Biochemist: The target is an HPt domain-containing protein from bacteria.

Target sequence: MIMNLKDCYTKFGGDFDEVLGRLRREQTVQKFVYKFLDDKSFLLFEASMEDKNYEEALRAVHTLKGVCQNLSFTRLFKSSSLVTKALKENDWNKAVDMMPQLSKDYYETINAIEELNNSKEE

Starting minibinder: PLTDEEAIEESLREIRRILEELKREREIRVVLPGNVRLEARLEDGIIHMRFEGEGGNVAAFAVWANGLVSAEDVLEVARDNLRAVLEAARRARQ

A model of the two together, with the target as the first chain:
């Protein structure tokens, strides 16, 4: 189903034309998109929230937001931005309430990228 | 006078030094060959670079500062952005 980078972006709600304009070449975009599979910021965010370490949670989700902005992961950028804002305002309950949407957007992005990566490795 | 490719290569050597200096100086501003203004900063584990050429054309990117992105990866993106800014400046003069 996912056979190219543009379809991958459509599936997780990103803006492929925007990131291509920023990074200049599709192979550069692809390289950084695949590196996202190894990014640990979401998992660190989840662990930090479970531990109620809100300083670390903020650092982690703020990093995720920045990566999403750079890679034009628009849907995930929006949900990570909302969690970032809640944590900056010390509204822990609001951040927890937003975690299900953030998780959904994250795994939709990861799953689409993994699908693309598996089709090219074969 | 320097060609665009010579200016880019000189700029990339300077950017490599800047990547090391950002570990201590969080924010660095320099003028590169070809009168390209670079603003580089490290914030929350992310390297931000903004290039402004003659005529006001801007290119910018942000990348992880963790072990997933090597200095060579950063330089590759910087090269493409430098080329774009220098080409835009040349076209503006024509």
């Amino acid at each position: 189903m996912i056979m190219n980078l543009k379809d991958c972006y459509t599936k997780f709600g990103g803006d492929f034309d925007e990131v291509l304009g920023r990074l200049r070449r599709e192979q550069t975009v692809q390289k950084f998109v695949y590196k996202f599979l190894d990014d640990k910021s979401f998992l660190l965010f989840e662990a930090s929230m479970e531990d109620k370490n809100y300083e670390e949670a903020l650092r982690a989700v703020h990093t995720l937001k920045g990566v999403c902005q750079n890679l034009s992961f628009t849907r995930l950028f929006k949900s990570s931005s909302l969690v970032t804002k809640a944590l900056k305002e010390n509204d822990w309950n609001k951040a927890v309430d937003m975690m299900p949407q953030l998780s959904k957007d994250y795994y939709e992005t990861i799953n689409a990228i993994e699908e693309l990566n598996n089709s090219k490795e074969e | 006078p320097l060609t665009d490719e010579e200016a880019i290569e000189e700029s990339l050597r300077e950017i490599r030094r800047i990547l090391e200096e950002l570990k201590r100086e969080r924010e660095i501003r320099v003028v590169l060959p070809g009168n390209v203004r670079l603003e580089a900063r490290l914030e929350d584990g992310i390297i931000h670079m903004r290039f402004e050429g003659e005529g006001g054309n801007v290119a910018a990117f942000a990348v992880w500062a963790n072990g997933l992105v090597s200095a060579e990866d950063v330089l590759e993106v910087a090269r493409d952005n430098l080329r774009a800014v220098l080409e835009a400046a040349r076209r503006a003069r024509q």

Structural biologist: Every structure and effect here comes from comparing computed models, with nothing measured.

Biochemist: D80, in the binder's second helix, forms a salt bridge with target R25 and rests against R24. What is the expected outcome of D80Q?

Structural biologist: Probably unchanged binding, so the starting design remains our reference. Glutamine touches both arginines without the salt bridge, and binder E76 loses its bridge to target K31. Neither charge pair seems essential.

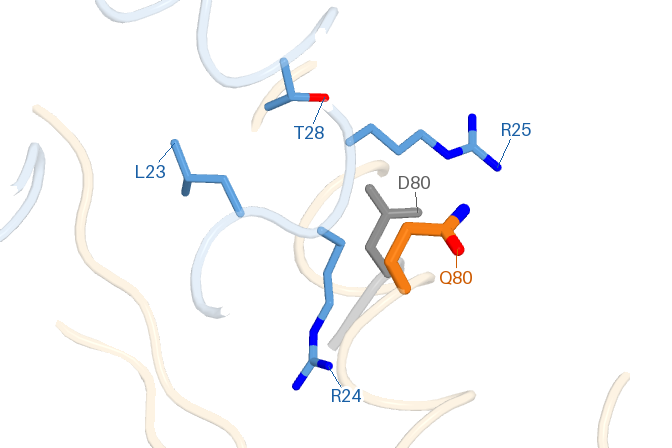
D80Q beside target L23, R24, R25 and T28, with the old side chain gray, the new one orange and target residues blue. Only one of the repeated predictions is pictured each time, with dashes for its possible hydrogen bonds; some don't hold up in repeat predictions, and the text doesn't count them.

Biochemist: Binder A62, on strand 4, touches target N70 and makes a backbone hydrogen bond to it. Which way does binding move with A62Y?

Structural biologist: It is predicted to stay flat, so alanine stays. Tyrosine contacts target R22, Q69 and N70, and binder V77 reaches target L23. Backbone hydrogen bonds to target N70 and T63 disappear, perhaps cancelling those gains.

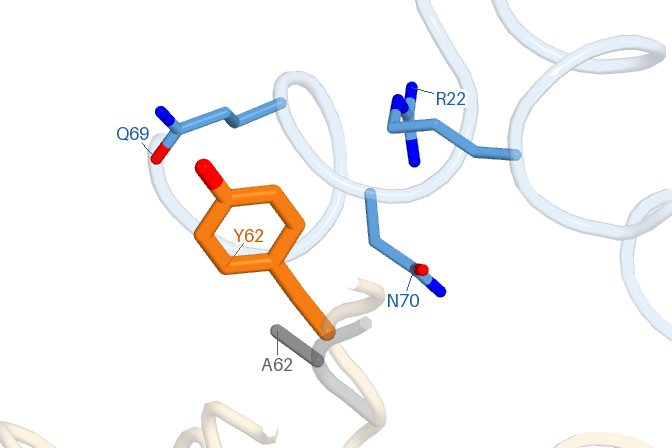
A62Y with target R22, Q69 and N70.

Biochemist: On the same strand, W64 lies against target K35, F36, D39 and V67, hydrogen bonding to D39. Does W64E make a better binder?

Structural biologist: No, a far worse one in the prediction, with no reliable placement on the target. Glutamate probably fails to cover the nonpolar surface, and its charge may repel target D39.

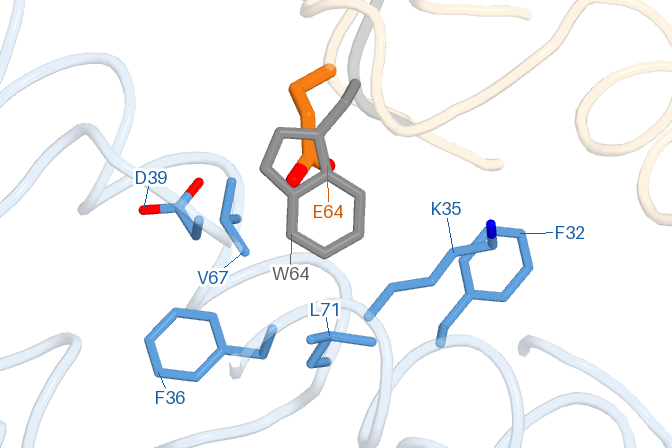
W64E with target F32, K35, F36, D39, V67 and L71.

Biochemist: W64I replaces that tryptophan with another hydrophobic residue. Is it true, as my colleague thinks, that it binds more poorly than the reference?

Structural biologist: Yes, predicted binding is far weaker, and no convincing complex forms. Hydrophobicity alone seems insufficient: isoleucine lacks both the broad ring and its hydrogen bond donor.

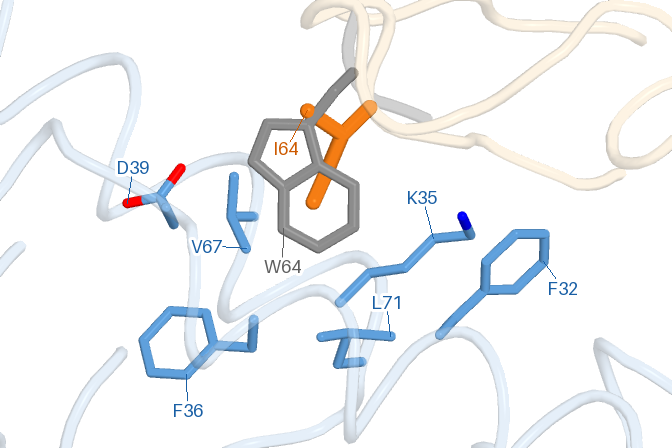
W64I with target F32, K35, F36, D39, V67 and L71.

Biochemist: Binder V77, in helix 2, leans on target F32. What should we expect from V77F?

Structural biologist: Probably greatly diminished binding. The binder has no dependable docked position, so I can only infer that phenylalanine overfills a space suited to valine.

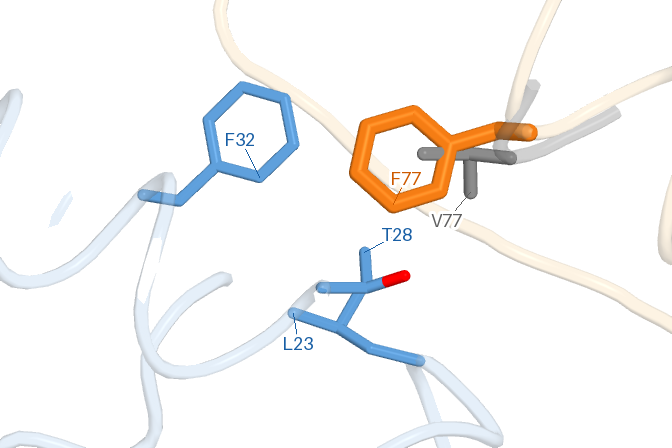
V77F with target L23, T28 and F32.

Biochemist: L68, in a binder loop, touches target D38 and D39 and makes a backbone hydrogen bond to K35. Where does L68D take binding?

Structural biologist: Downward, by prediction, and the bound arrangement becomes uncertain. Placing a carboxylate beside two target aspartates probably brings repulsion while sacrificing leucine's packing.

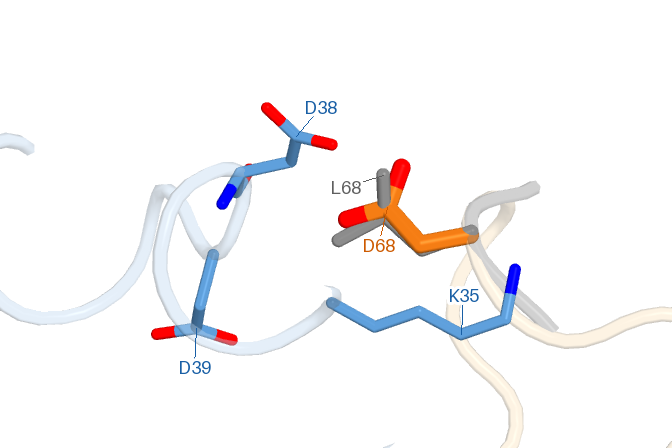
L68D with target K35, D38 and D39.

Biochemist: Binder H48, on strand 3, has no consistent contact with the target. Does H48Y improve the binder?

Structural biologist: Yes, it is predicted to, and this variant becomes the reference. Tyrosine only grazes target G66, while binder E43 gains contact with target H62. The larger ring may help seat this edge of the interface, though so little direct contact leaves the reason unclear.

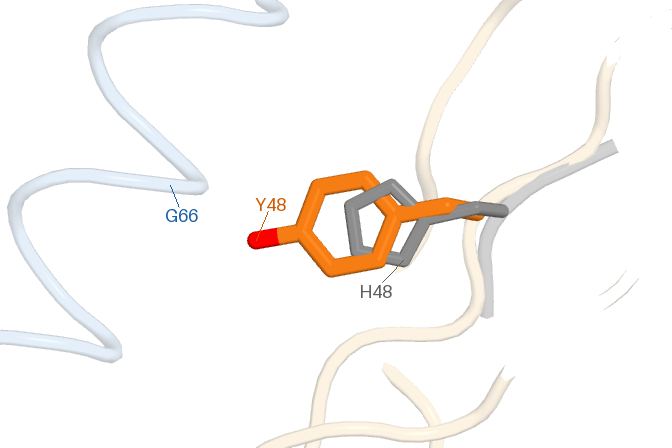
H48Y with target G66.

Biochemist: A62H replaces the binder alanine that meets target N70. My colleague expects weaker binding than the new reference. What is your opinion?

Structural biologist: The prediction agrees with your colleague. The new histidine touches target R22 and N70 but loses the backbone bond to N70. Binder D44 and I46 also lose contacts with target T63, and binder E43 with target H62. Histidine may unsettle the fit with less compensation than tyrosine offers.

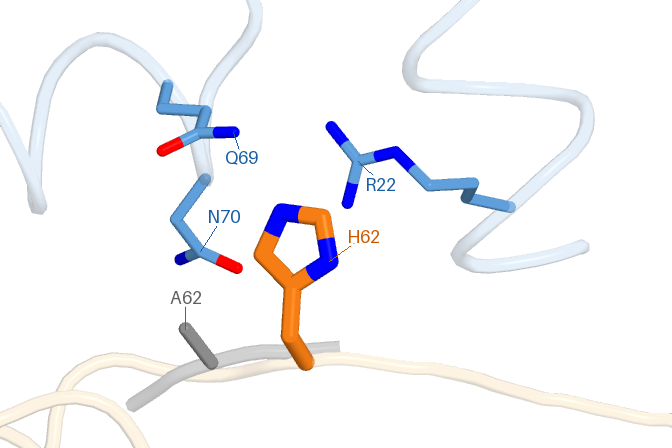
A62H with target R22, Q69 and N70.

Biochemist: E14, in the binder's first helix, makes no lasting target contact. What is the likely result of E14R?

Structural biologist: Probably unchanged binding, and the change is not kept. Arginine finds no partner on the target either, so the charge reversal is presumably too distant to matter.

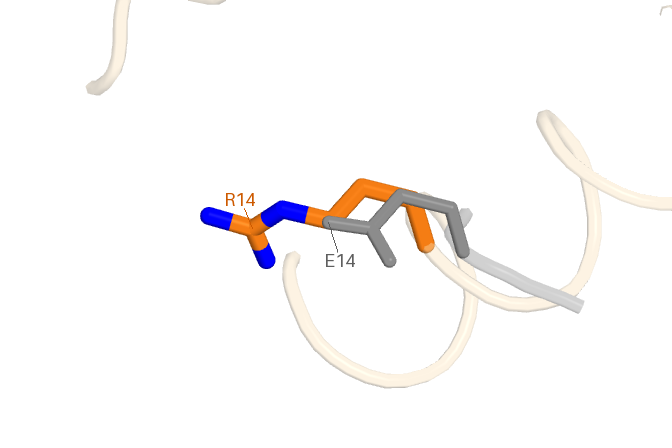
E14R, with no target residue near enough to draw.

Biochemist: In the current reference, binder E76 in helix 2 just brushes target R25. Which direction does binding take with E76L?

Structural biologist: Neither; modelled binding stays level, and the reference stands. Leucine skims target R25 and T28, and binder D73 gains packing against target K31. This looks like a peripheral position where the negative charge adds little.

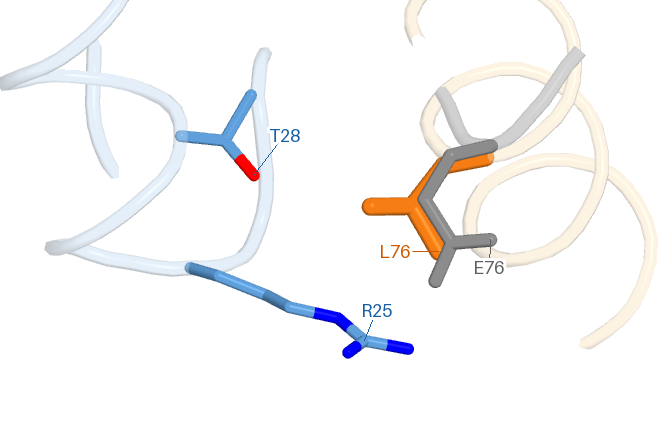
E76L with target R25 and T28.

Biochemist: Binder I46, on strand 3, sits against target T63. Is I46M a better binder?

Structural biologist: Yes, according to the prediction, so H48Y+I46M is now the reference. Methionine contacts target V67 instead. Its longer, flexible side chain plausibly reaches the nonpolar patch that binder W64 also uses.

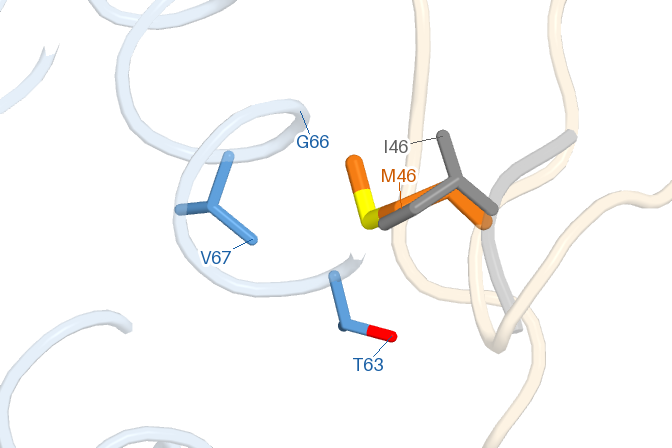
I46M with target T63, G66 and V67.

Biochemist: Binder W64 now contacts target F32 as well as K35, F36, D39 and V67. Does W64L weaken binding, as my colleague suspects?

Structural biologist: Yes, the computed drop is large, with no trustworthy bound structure. Like isoleucine, leucine is probably too small to span this surface, and it cannot hydrogen bond to target D39.

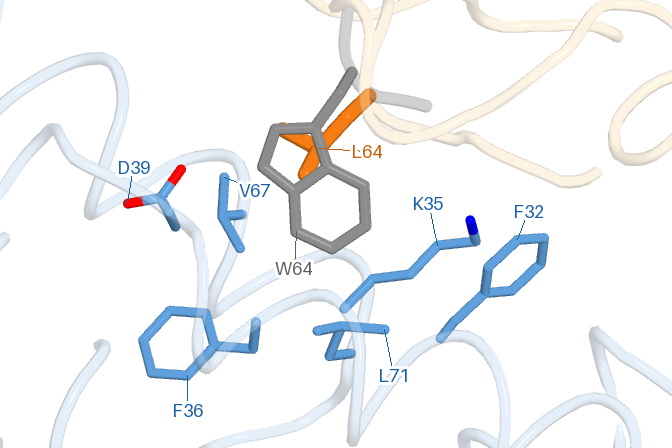
W64L with target F32, K35, F36, D39, V67 and L71.

Biochemist: Binder F61, on strand 4, lies against target R22. What outcome is expected for F61I?

Structural biologist: Probably diminished binding. Isoleucine makes only glancing contact with target R22 and N70, although binder N81 gains a hydrogen bond to target R24. An aromatic face suits arginine's flat, charged group, which may explain the loss.

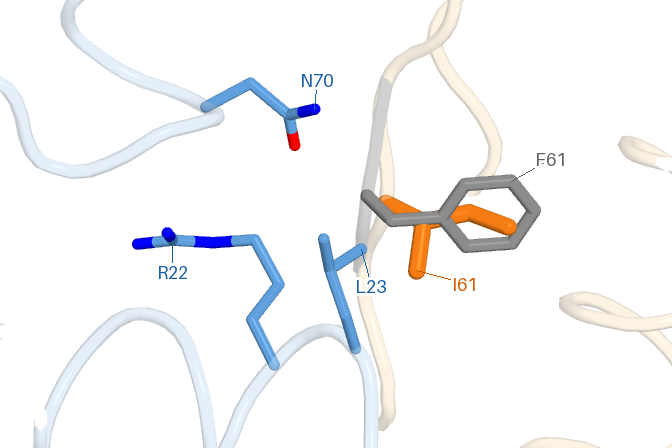
F61I with target R22, L23 and N70.

Biochemist: W64Y puts a different aromatic ring where the binder's tryptophan spans target F32, F36 and V67 and bonds to D39. Which way does binding go?

Structural biologist: Sharply downward in the prediction, leaving no credible placement. Tyrosine has a ring and a donor, but probably cannot match the indole's area or hydrogen bond geometry.

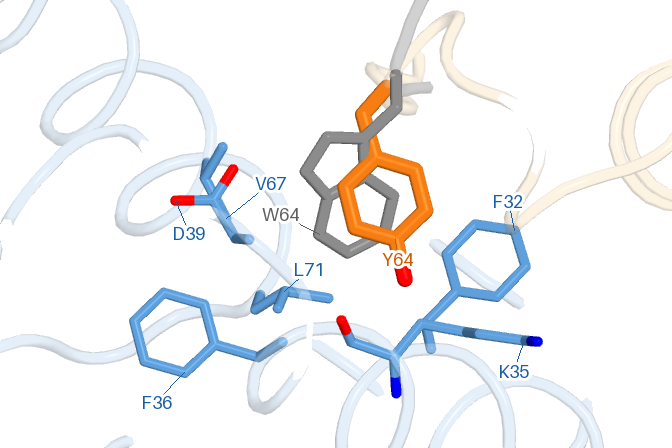
W64Y laid onto the earlier design's pose, with target F32, K35, F36, D39, V67 and L71.

Biochemist: Back in the binder loop, L68 rests on target D38 and D39. Does L68Y make the binder better?

Structural biologist: No, it is predicted to be much worse. Tyrosine touches both aspartates and makes a backbone bond to target K35, which also gains a salt bridge from binder D73. However, binder W64 loses contact with target K35, binder E43 with target H62, and binder D44 its backbone bond to target T63. The bulkier ring may shift the whole binder.

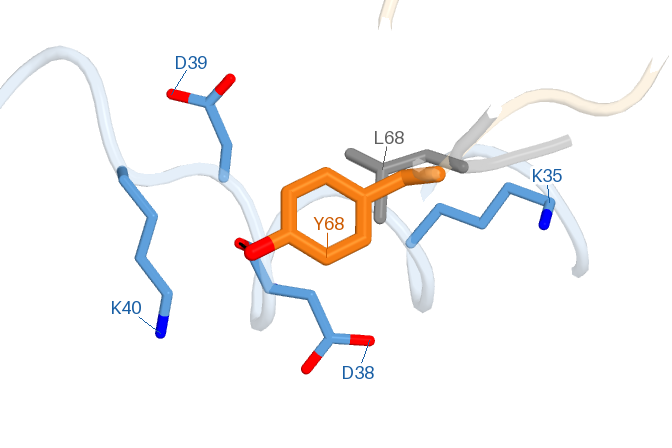
L68Y with target K35, D38, D39 and K40.

Biochemist: A62G removes the binder methyl group beside target N70. My colleague thinks it binds more poorly than the reference. Is that so?

Structural biologist: No, it is predicted to bind more strongly, making H48Y+I46M+A62G the reference. Glycine gives up packing against target N70 but keeps the backbone hydrogen bond that tyrosine and histidine both lose. The strand may settle more comfortably, though no new contact accounts for the gain.

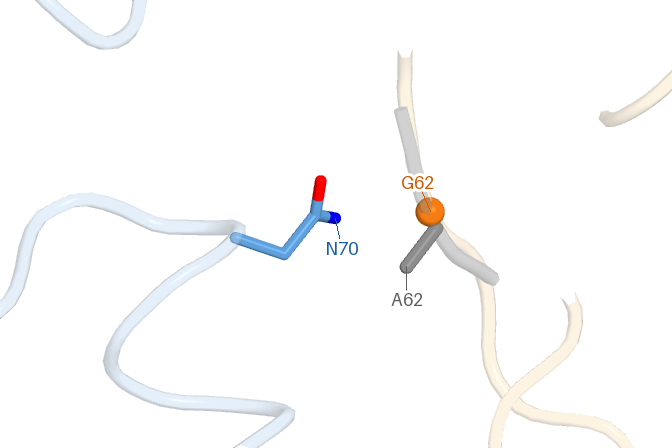
A62G with target N70.

Biochemist: In this reference, binder L68 contacts target K35, D38 and D39. What do you expect of L68A?

Structural biologist: Probably much weaker binding. Alanine makes only a backbone bond to target K35, and new salt bridges from binder D73 and E76 to target K35 and K31 do not compensate. Taken with aspartate and tyrosine, this suggests the site needs a medium-sized nonpolar side chain.

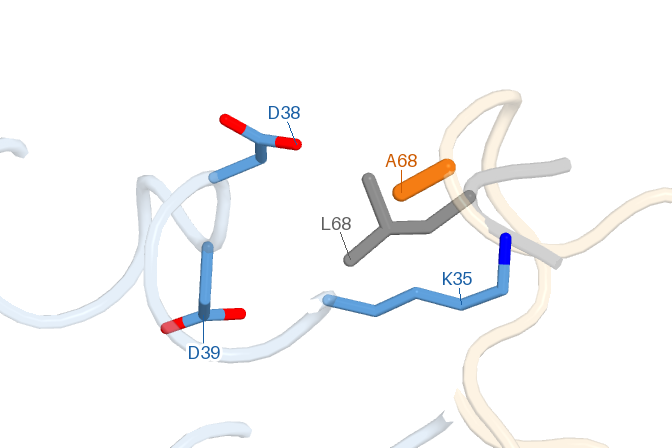
L68A with target K35, D38 and D39.

Biochemist: F61M swaps the binder ring lying on target R22 for a flexible chain. Which way does binding move?

Structural biologist: Downward, as modelled, so phenylalanine stays. Methionine loses target R22 and only brushes N70. As with isoleucine, the missing aromatic face is the likely cause.

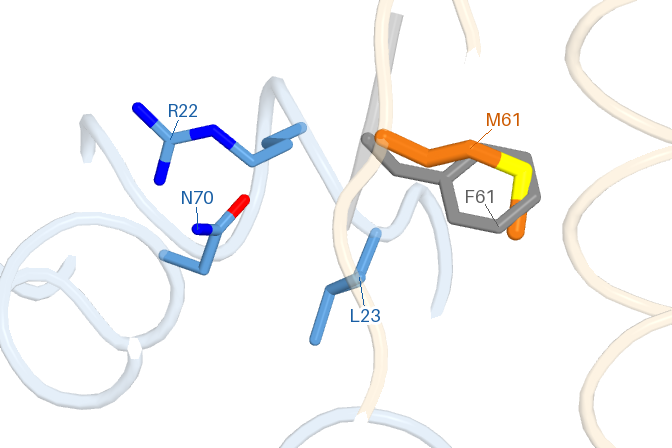
F61M with target R22, L23 and N70.

Biochemist: Which design comes out best overall?

Structural biologist: H48Y+I46M+A62G, which has a confidently modelled interface and is predicted to bind far better than the start.

Its sequence: PLTDEEAIEESLREIRRILEELKREREIRVVLPGNVRLEARLEDGMIYMRFEGEGGNVAAFGVWANGLVSAEDVLEVARDNLRAVLEAARRARQ

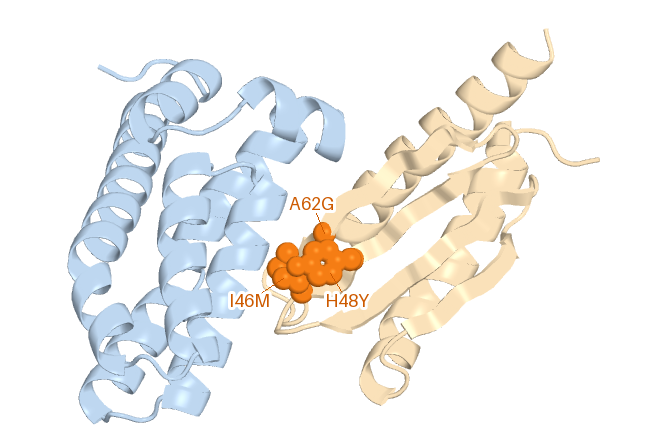
The final complex, with the target pale blue, the binder pale orange and side chains that differ from the start as orange spheres.

Biochemist: What does this target want from a binder, then?

Structural biologist: Above all, the predictions favor tryptophan at binder position 64, covering target F32, K35, F36, V67 and L71 while hydrogen bonding to D39. Around it they favor leucine at 68 against target K35, D38 and D39, and a compact valine at 77, which joins binder V63 and V69 on target F32.

Along the binder's strands, they favor phenylalanine at 61 for target R22, glycine at 62 with its backbone bond to target N70, methionine at 46 over target G66 and V67, and tyrosine at 48, whose benefit may be indirect. Binder D44 and D73 add polar contacts with target H62 and K31, though no variant tests them, while the charges at binder 14, 76 and 80 each seem dispensable.

The predictions argue against smaller substitutes for W64, a bulky ring at 77, histidine at 62, an aliphatic chain at 61, and a tiny, acidic or aromatic residue at 68. Overall, they favor a close fit in shape over extra salt bridges.